# Substitutions in a minibinder against a DUF3077 domain-containing protein

The target, a DUF3077 domain-containing protein from Pseudomonadaceae: MPSGTTDSVPQALAAFNGLFTVRTDVTSGQLHDEAQLRQNAAVGMLHALSSASDLNTLENHLLLDCIMALRLLCSDAAALYAAACERSKAENLLQP

The starting design, an 80-residue minibinder: SSEELQEALEGLKEAFKEKVKAPKEQGVVSEEQLEEISEAIDKSEDAQELILAMKDASETIYEGKKALAEAEEDDEDDDN

Computed backbone of the complex, before any changes:
């Protein structure tokens, strides 16, 4: 039964369409830091866009690019948070 | 195109709601706050409304993180 408990395959990152895995030597803290970076970047963009009172005057393709960038940052952060949580559980089981 | 933008907005709504699950699990926001955030996101009809809803949600999350950090400081950090 080749179920989800196969060998020690590196953990996949859900938001990257299966293109990336988490190496076994990456810690939960490193994953959390990467998630925080993306979250902070998304928040910074939200503040910048909110301060620009004329979003309705942006060319549609520029607004689309901003929306897609926010989407990517949010998806990446979510995936990295989830990965950090899973790695943290594994690390705690390995500690005395 | 307008259709492309609308699809991107829907994708952003889903991505943001997925991202905010972590603050809820961390106890940074309450279940009620998460429901209010999700409702405001879902009610958004254009980019302006969505960005403001997401900004407001991010401020709520930031205040929750700040309150949690302040509660943790009351007795742990003696520099002597």
């Amino acid at each position: 039964m080749p179920s989800g408990t196969t060998d020690s395959v590196p953990q996949a990152l859900a938001a990257f369409n299966g293109l990336f895995t988490v190496r076994t030597d990456v810690t939960s803290g490193q994953l959390h830091d990467e998630a925080q970076l993306r979250q902070n970047a998304a928040v910074g963009m939200l503040h910048a866009l909110s301060s620009a009172s004329d979003l309705n005057t942006l060319e549609n393709h520029l607004l689309l690019d901003c929306i897609m960038a926010l989407r990517l940052l949010c998806s990446d952060a979510a995936a990295l948070y989830a990965a950090a949580c899973e790695r943290s559980k594994a690390e705690n089981l390995l500690q005395p | 195109s307008s259709e492309e933008l609308q699809e991107a907005l829907e994708g952003l709504k889903e991505a943001f709601k997925e991202k905010v699950k972590a603050p809820k699990e961390q106890g940074v926001v309450s279940e009620e706050q998460l429901e209010e955030i999700s409702e405001a996101i879902d009610k958004s009809e254009d980019a302006q409304e969505l960005i403001l809803a997401m900004k407001d949600a991010s401020e709520t999350i930031y205040e929750g993180k700040k309150a949690l950090a302040e509660a943790e400081e009351d007795d742990e950090d003696d520099d002597n």

The site on the target was helical and largely nonpolar. Binder helix 1 ran from target L63 and L64, past I67, L70 and C74, to A78 and Y81. Binder helix 3 covered target V43, L46, L49 and L55, along with the polar H47 and S50. All structures and outcomes described here were computed, and none was verified by measurement.

Each round was compared with the working design, meaning the best design up to that point.

## Round 1: S58V

Binder S58, on helix 3, rested against target V43 and was changed to valine. Relative to the starting design, S58V seemed in the model to strongly disfavor complex formation. The variant could not be placed reliably on the target, so no contacts explained the loss, and it was dropped.

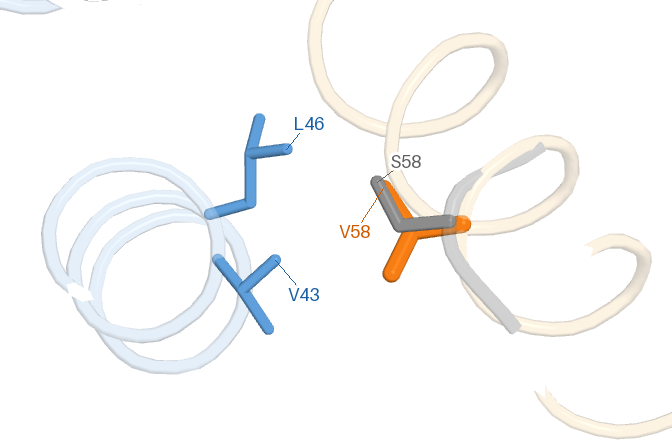
Binder S58V beside target V43 and L46, with the old side chain gray, the new one orange and target residues blue. Throughout, dashed lines are the polar contacts of just the one model drawn; only those that persist from model to model count as bonds in the text.

## Round 2: I51F

I51F put an aromatic ring where the binder's isoleucine had nestled among target L46, L49 and L55. The predicted effect on affinity was highly detrimental. The binder took a different pose, with F51 against target L46, L49, C66, I67 and L70. The ring was probably too bulky for the original fit, and I51 was retained.

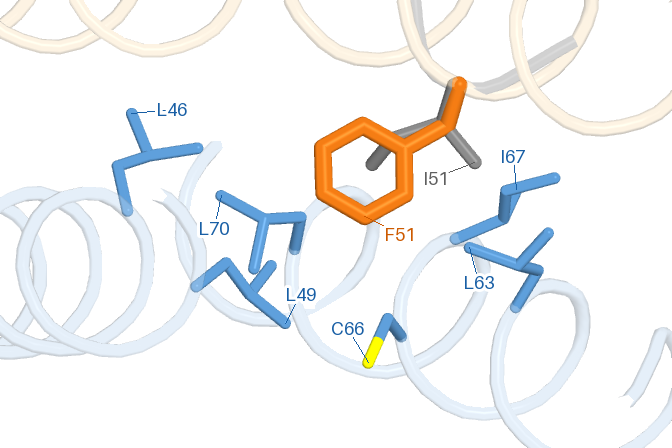
I51F among target L46, L49, I67 and L70, with the old binder overlaid on the new pose.

## Round 3: E4I

Near the start of helix 1, binder E4 lay against target L64 and was replaced by isoleucine. In silico, E4I was expected to lower affinity sharply. No dependable pose emerged, which left the cause unclear. Pairing a nonpolar side chain with a leucine was no guarantee of improvement, and E4 stayed.

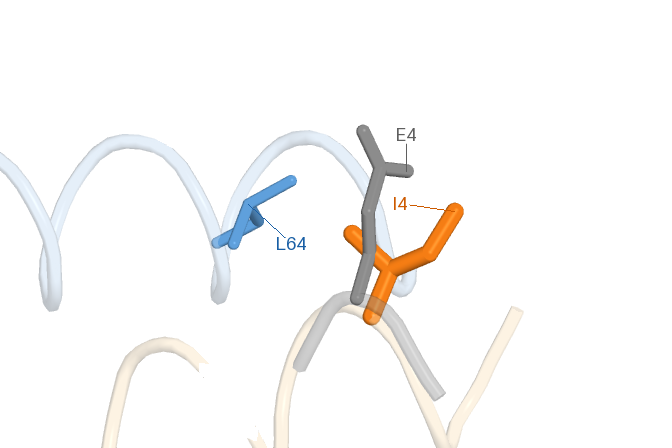
E4I near target L64, with the variant overlaid on the earlier pose.

## Round 4: Q26R and S58K

Two positive charges were introduced, at binder Q26, which grazed target H32 and Y81, and at binder S58, next to target V43. Per the model, the pair probably lowered affinity a great deal. Both new residues kept the same partners, while binder I51 gained target S50 and binder K55 lost target H47. These small shifts did not show which substitution was responsible, and both were discarded.

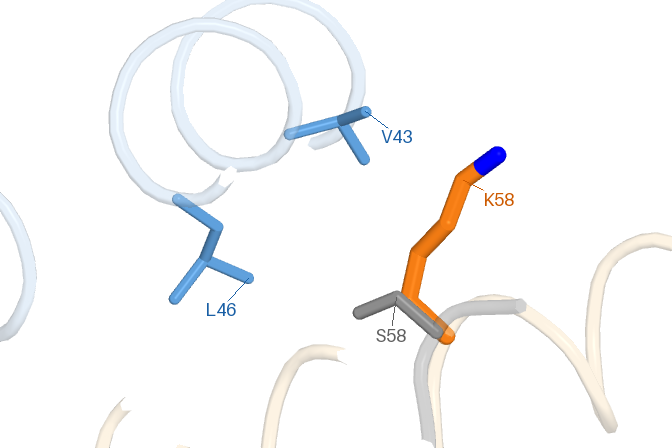
S58K beside target V43 and L46.

## Round 5: I51A

I51A reduced to a methyl group the binder side chain that met target L46, L49 and L55. Compared with the working design, it was predicted to make complex formation much less favorable. The model found no convincing placement, and the variant was dropped. Together with I51F, this suggested that the leucine cluster needed a side chain large enough to fill it without crowding it.

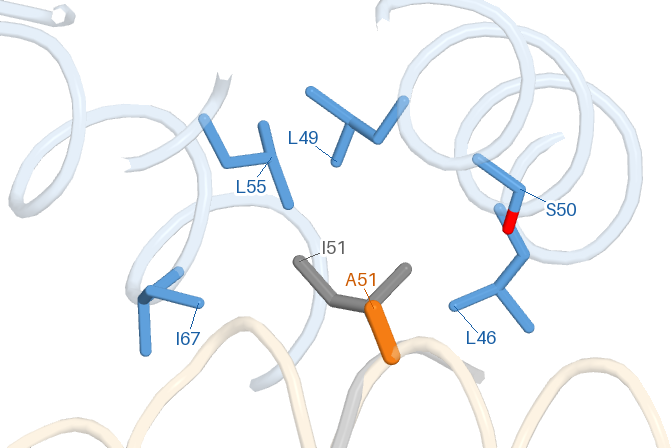
I51A near target L46, L49 and L55, with the variant overlaid on the earlier pose.

## Round 6: L5T and L12N

Two binder leucines became polar: L5, which touched target L63 and L64, and L12, which touched target I67, L70 and R71. The computed effect on affinity was severely detrimental, and no reliable pose remained. Threonine and asparagine presumably covered this nonpolar stretch poorly and cost more to remove from water, although their effects could not be separated. Both leucines stayed.

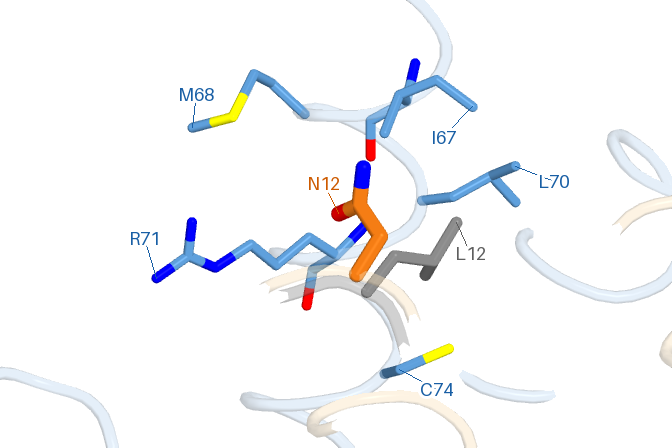
L12N near target I67, L70 and R71, with the variant overlaid on the earlier pose.

## Round 7: K19M and K65Q

Two binder lysines became uncharged. K19 had lain across target C74, A77 and A78, while K65 only brushed target Q36, Q39 and Y81. In silico, the pair was expected to raise affinity.

Binder M19 kept the lysine's partners and added target Q39 and Y81, and binder Q65 formed a hydrogen bond to target Q39. Methionine offers a similar reach to lysine without a charge to bury, which plausibly suited the alanines and the aromatic ring. Neither substitution could be credited alone, and both entered the working design.

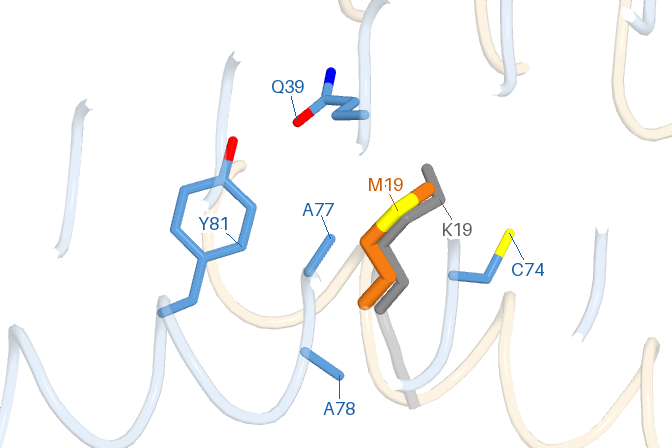
K19M among target Q39, C74, A77, A78 and Y81.

## Round 8: S58V

Binder S58, still against target V43, was changed to valine in the new working design. Per the model, S58V probably did not alter affinity. V58 kept that contact, binder E18 lost target A78, and the serine was retained. The contrast with round 1 suggested that the improved interface could absorb a change that the original could not.

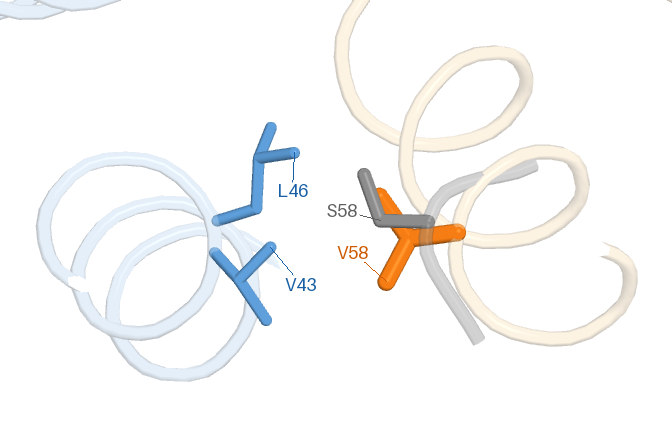
S58V next to target V43 and L46.

## Round 9: P23L

Binder P23, in helix 1, made no consistent contact with the target and was replaced by leucine. Relative to the working design, P23L seemed in the model to favor complex formation.

Binder L23 and Q26 now both leaned on target Y81, and binder A15 reached target R71. In exchange, binder E18, M19 and E59 lost target A78, C74 and H47, respectively. Leucine likely helped by covering the tyrosine ring. Removing proline, which lacks the backbone NH used in helical hydrogen bonding, may also have steadied the helix. P23L was carried forward.

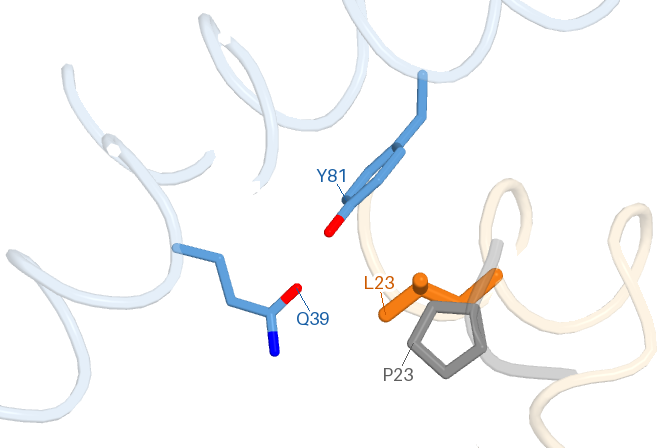
P23L near target Q39 and Y81.

## Round 10: L9K

L9K placed a charge where the binder's leucine had touched target I67. No appreciable effect on affinity was expected. K9 still met I67, and binder M19 regained target C74. The hydrocarbon stem of lysine may have stood in for leucine while its amine stayed in water. The working design was unchanged.

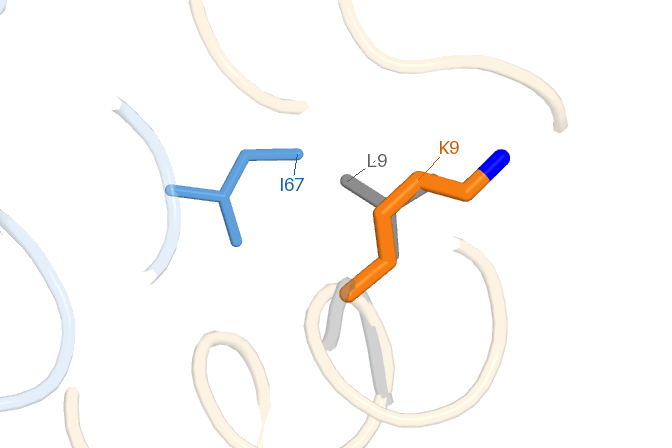
L9K beside target I67.

## Round 11: Q48D

Binder Q48, which lay against target L55, became a shorter, negatively charged aspartate. In silico, Q48D was expected to leave affinity about the same. D48 preserved the contact, suggesting that it depended little on length or charge. The substitution was not adopted.

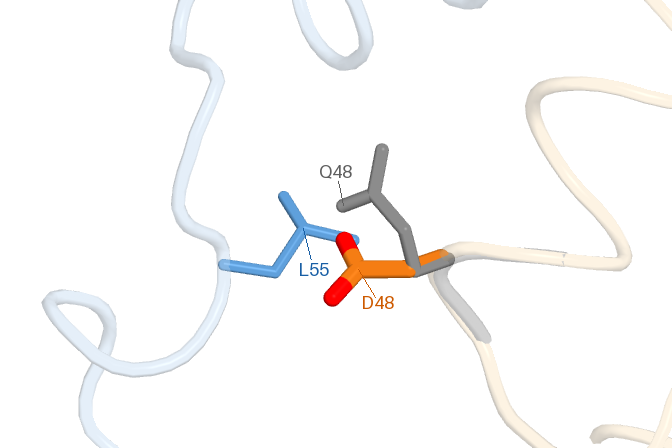
Q48D beside target L55.

## Round 12: Q65N

Binder Q65, by now hydrogen-bonded to target Q39 and Y81, was shortened by one methylene. Per the model, Q65N probably made little difference to affinity. N65 lost both bonds and only skimmed Q39, while binder M19 recovered target C74. The bonds therefore seemed to contribute little, perhaps because water could satisfy the same groups. Q65 stayed.

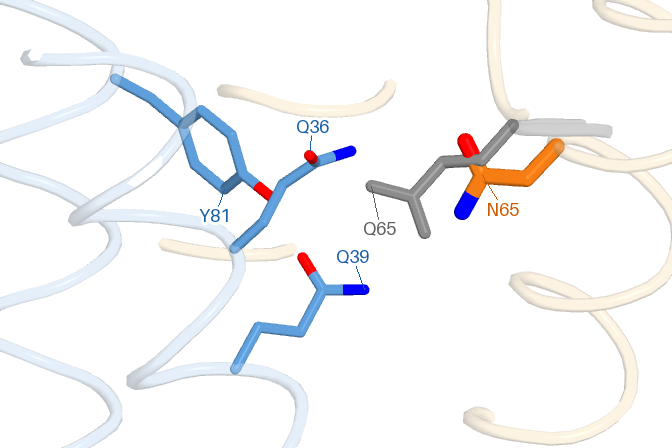
Q65N near target Q36, Q39 and Y81.

## Round 13: Q26L and K55L

Leucines replaced binder Q26, which hydrogen-bonded to target H32 and touched Y81, and binder K55, which rested on target H47. Against the working design, the pair seemed to leave modelled complex formation unaffected. L26 met target Y81 and C85 without the hydrogen bond, and the leucine at binder position 55 met target L46 and H47. Binder L5 and S58 lost target L64 and V43, respectively, so gains and losses may have cancelled. Neither substitution was kept.

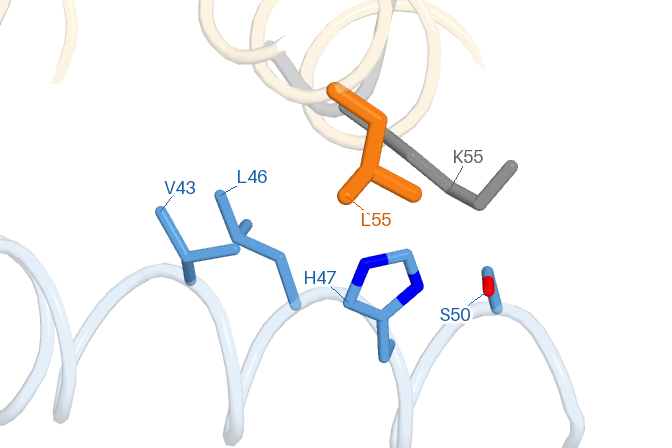
K55L among target V43, L46, H47 and S50.

## Round 14: Q26K

Binder Q26, the partner of target H32 and Y81, was next changed to lysine. The predicted effect on affinity was negligible. K26 hydrogen-bonded to H32 and lay against both rings, and binder M19 regained target C74. One long polar side chain apparently served as well as another, and Q26 remained.

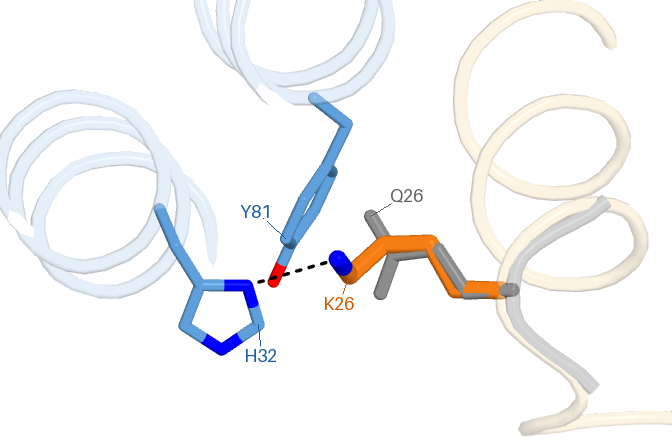
Q26K beside target H32 and Y81.

## Round 15: Q26E and L52E

Glutamates replaced binder Q26, next to target H32 and Y81, and binder L52, which scarcely reached target S50. In silico, the pair was not expected to alter affinity. E26 kept the hydrogen bond to H32 but no longer rested on Y81, and E52 hydrogen-bonded to S50. With round 14, this suggested little preference for charge at position 26. The pair was set aside.

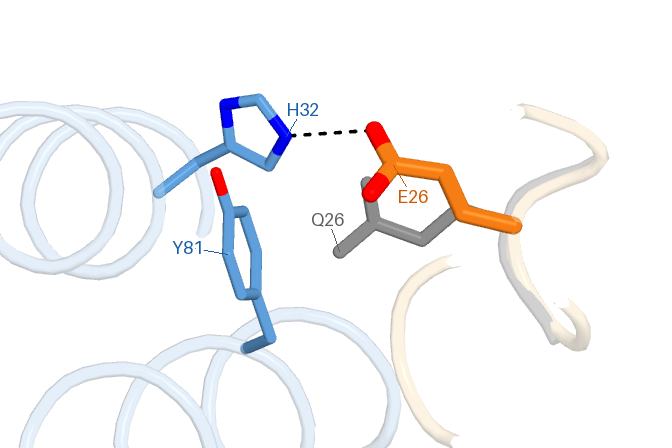
Q26E beside target H32 and Y81.

## Round 16: G11A and A47I

Two small binder residues were enlarged: G11, in marginal contact with target R71, and A47, against target L63. Per the model, affinity probably stayed about level. A11 still only grazed R71, I47 met target I67 instead of L63, and binder M19 regained target C74. Trading one nonpolar partner for another may have brought no net gain, and neither substitution was adopted.

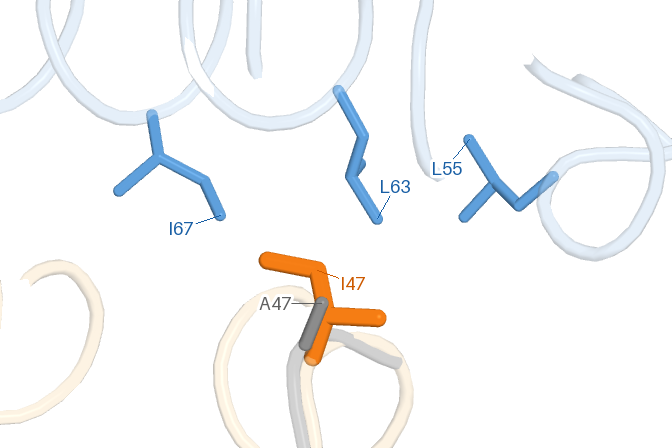
A47I among target L55, L63 and I67.

## Round 17: E4L and E59Q

Two negative charges were removed, at binder E4, now only brushing target L64, and at binder E59, which had no lasting target contact. Relative to the working design, the pair was predicted to leave complex formation unaffected. Neither new residue engaged the target more closely, and neither was kept. Position 4 seemed peripheral in this design, which might account for the contrast with E4I in round 3.

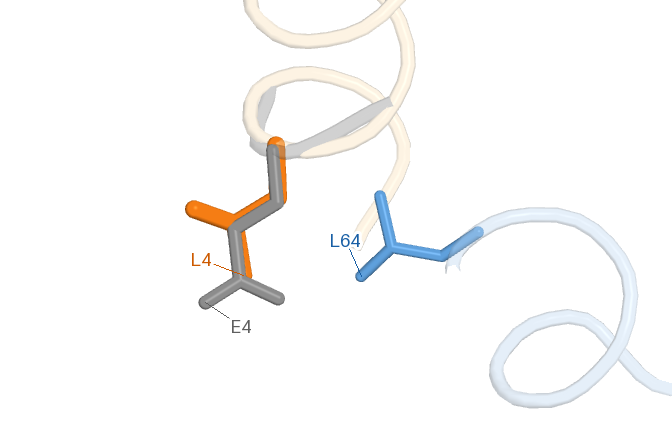
E4L near target L64.

## Round 18: M19L and S58I

Branched nonpolar residues replaced binder M19, which touched target Q39, A77, A78 and Y81, and binder S58, beside target V43. Essentially no effect on affinity was expected.

L19 exchanged target Q39 for C74, and I58 stayed on V43. Binder Y62 gained contact with V43 and a hydrogen bond to target N40, whereas binder A15 and F16 lost C74 and binder Q26 lost its bond to target H32. The rearrangements appeared to balance, and the working design stood.

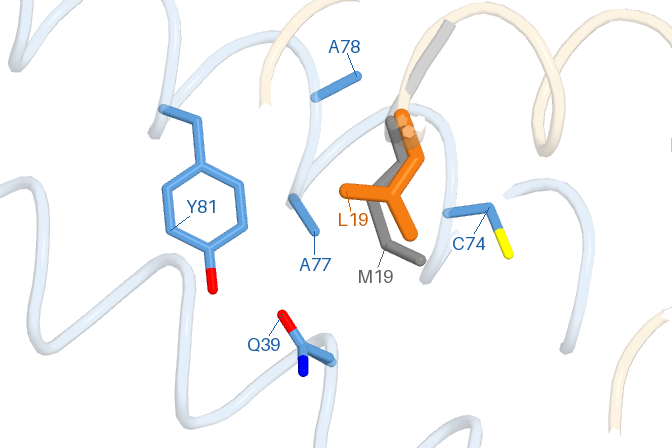
M19L among target Q39, C74, A77, A78 and Y81.

## Round 19: K55R

Binder K55, against target H47, became arginine, which preserved its charge. In silico, K55R was expected to leave affinity much as it was. R55 kept H47 and both touched and hydrogen-bonded to target S50. The new bond perhaps only repaid the cost of displacing water and ordering a flexible side chain. K55 was retained.

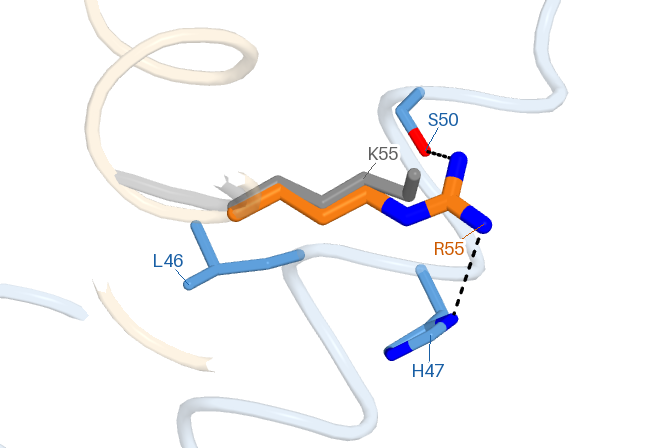
K55R near target L46, H47 and S50.

## The final design and what the target wants

The best design was the one from round 9, carrying K19M, P23L and K65Q. It was predicted to be far better than the start, and its interface was modelled with confidence.

Its sequence: SSEELQEALEGLKEAFKEMVKALKEQGVVSEEQLEEISEAIDKSEDAQELILAMKDASETIYEGQKALAEAEEDDEDDDN

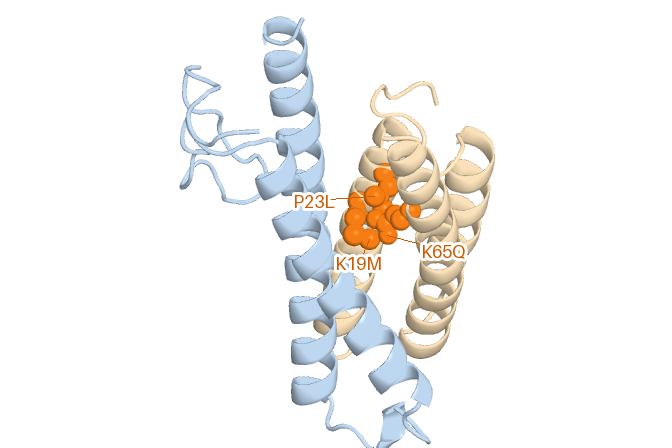
The final complex, with the target pale blue, the binder pale orange and the side chains of K19M, P23L and K65Q as orange spheres.

The predictions favored a mostly nonpolar face built from two helices. On helix 3, binder position 51 was best served by isoleucine against target L46, L49 and L55, with both alanine and phenylalanine to be avoided. On helix 1, binder L5 and L12 covered target L63, L64, I67 and L70, and making both polar was strongly disfavored.

The predicted gains came around target Y81 and Q39. Here the model favored leucine over proline at binder position 23, and methionine at 19 together with glutamine at 65 over the two lysines. Leucine at 19, tested alongside S58I, and asparagine at 65 served about as well.

In the improved design, binder positions 9, 26, 47, 48 and 55 accepted other side chains, and extra hydrogen bonds to target S50 brought no predicted benefit. Positions 4 and 58 called for more caution, since nonpolar substitutions there were very costly in the starting design and merely neutral later. Overall, the predictions favored preserving the fitted nonpolar core and extending it toward target Y81.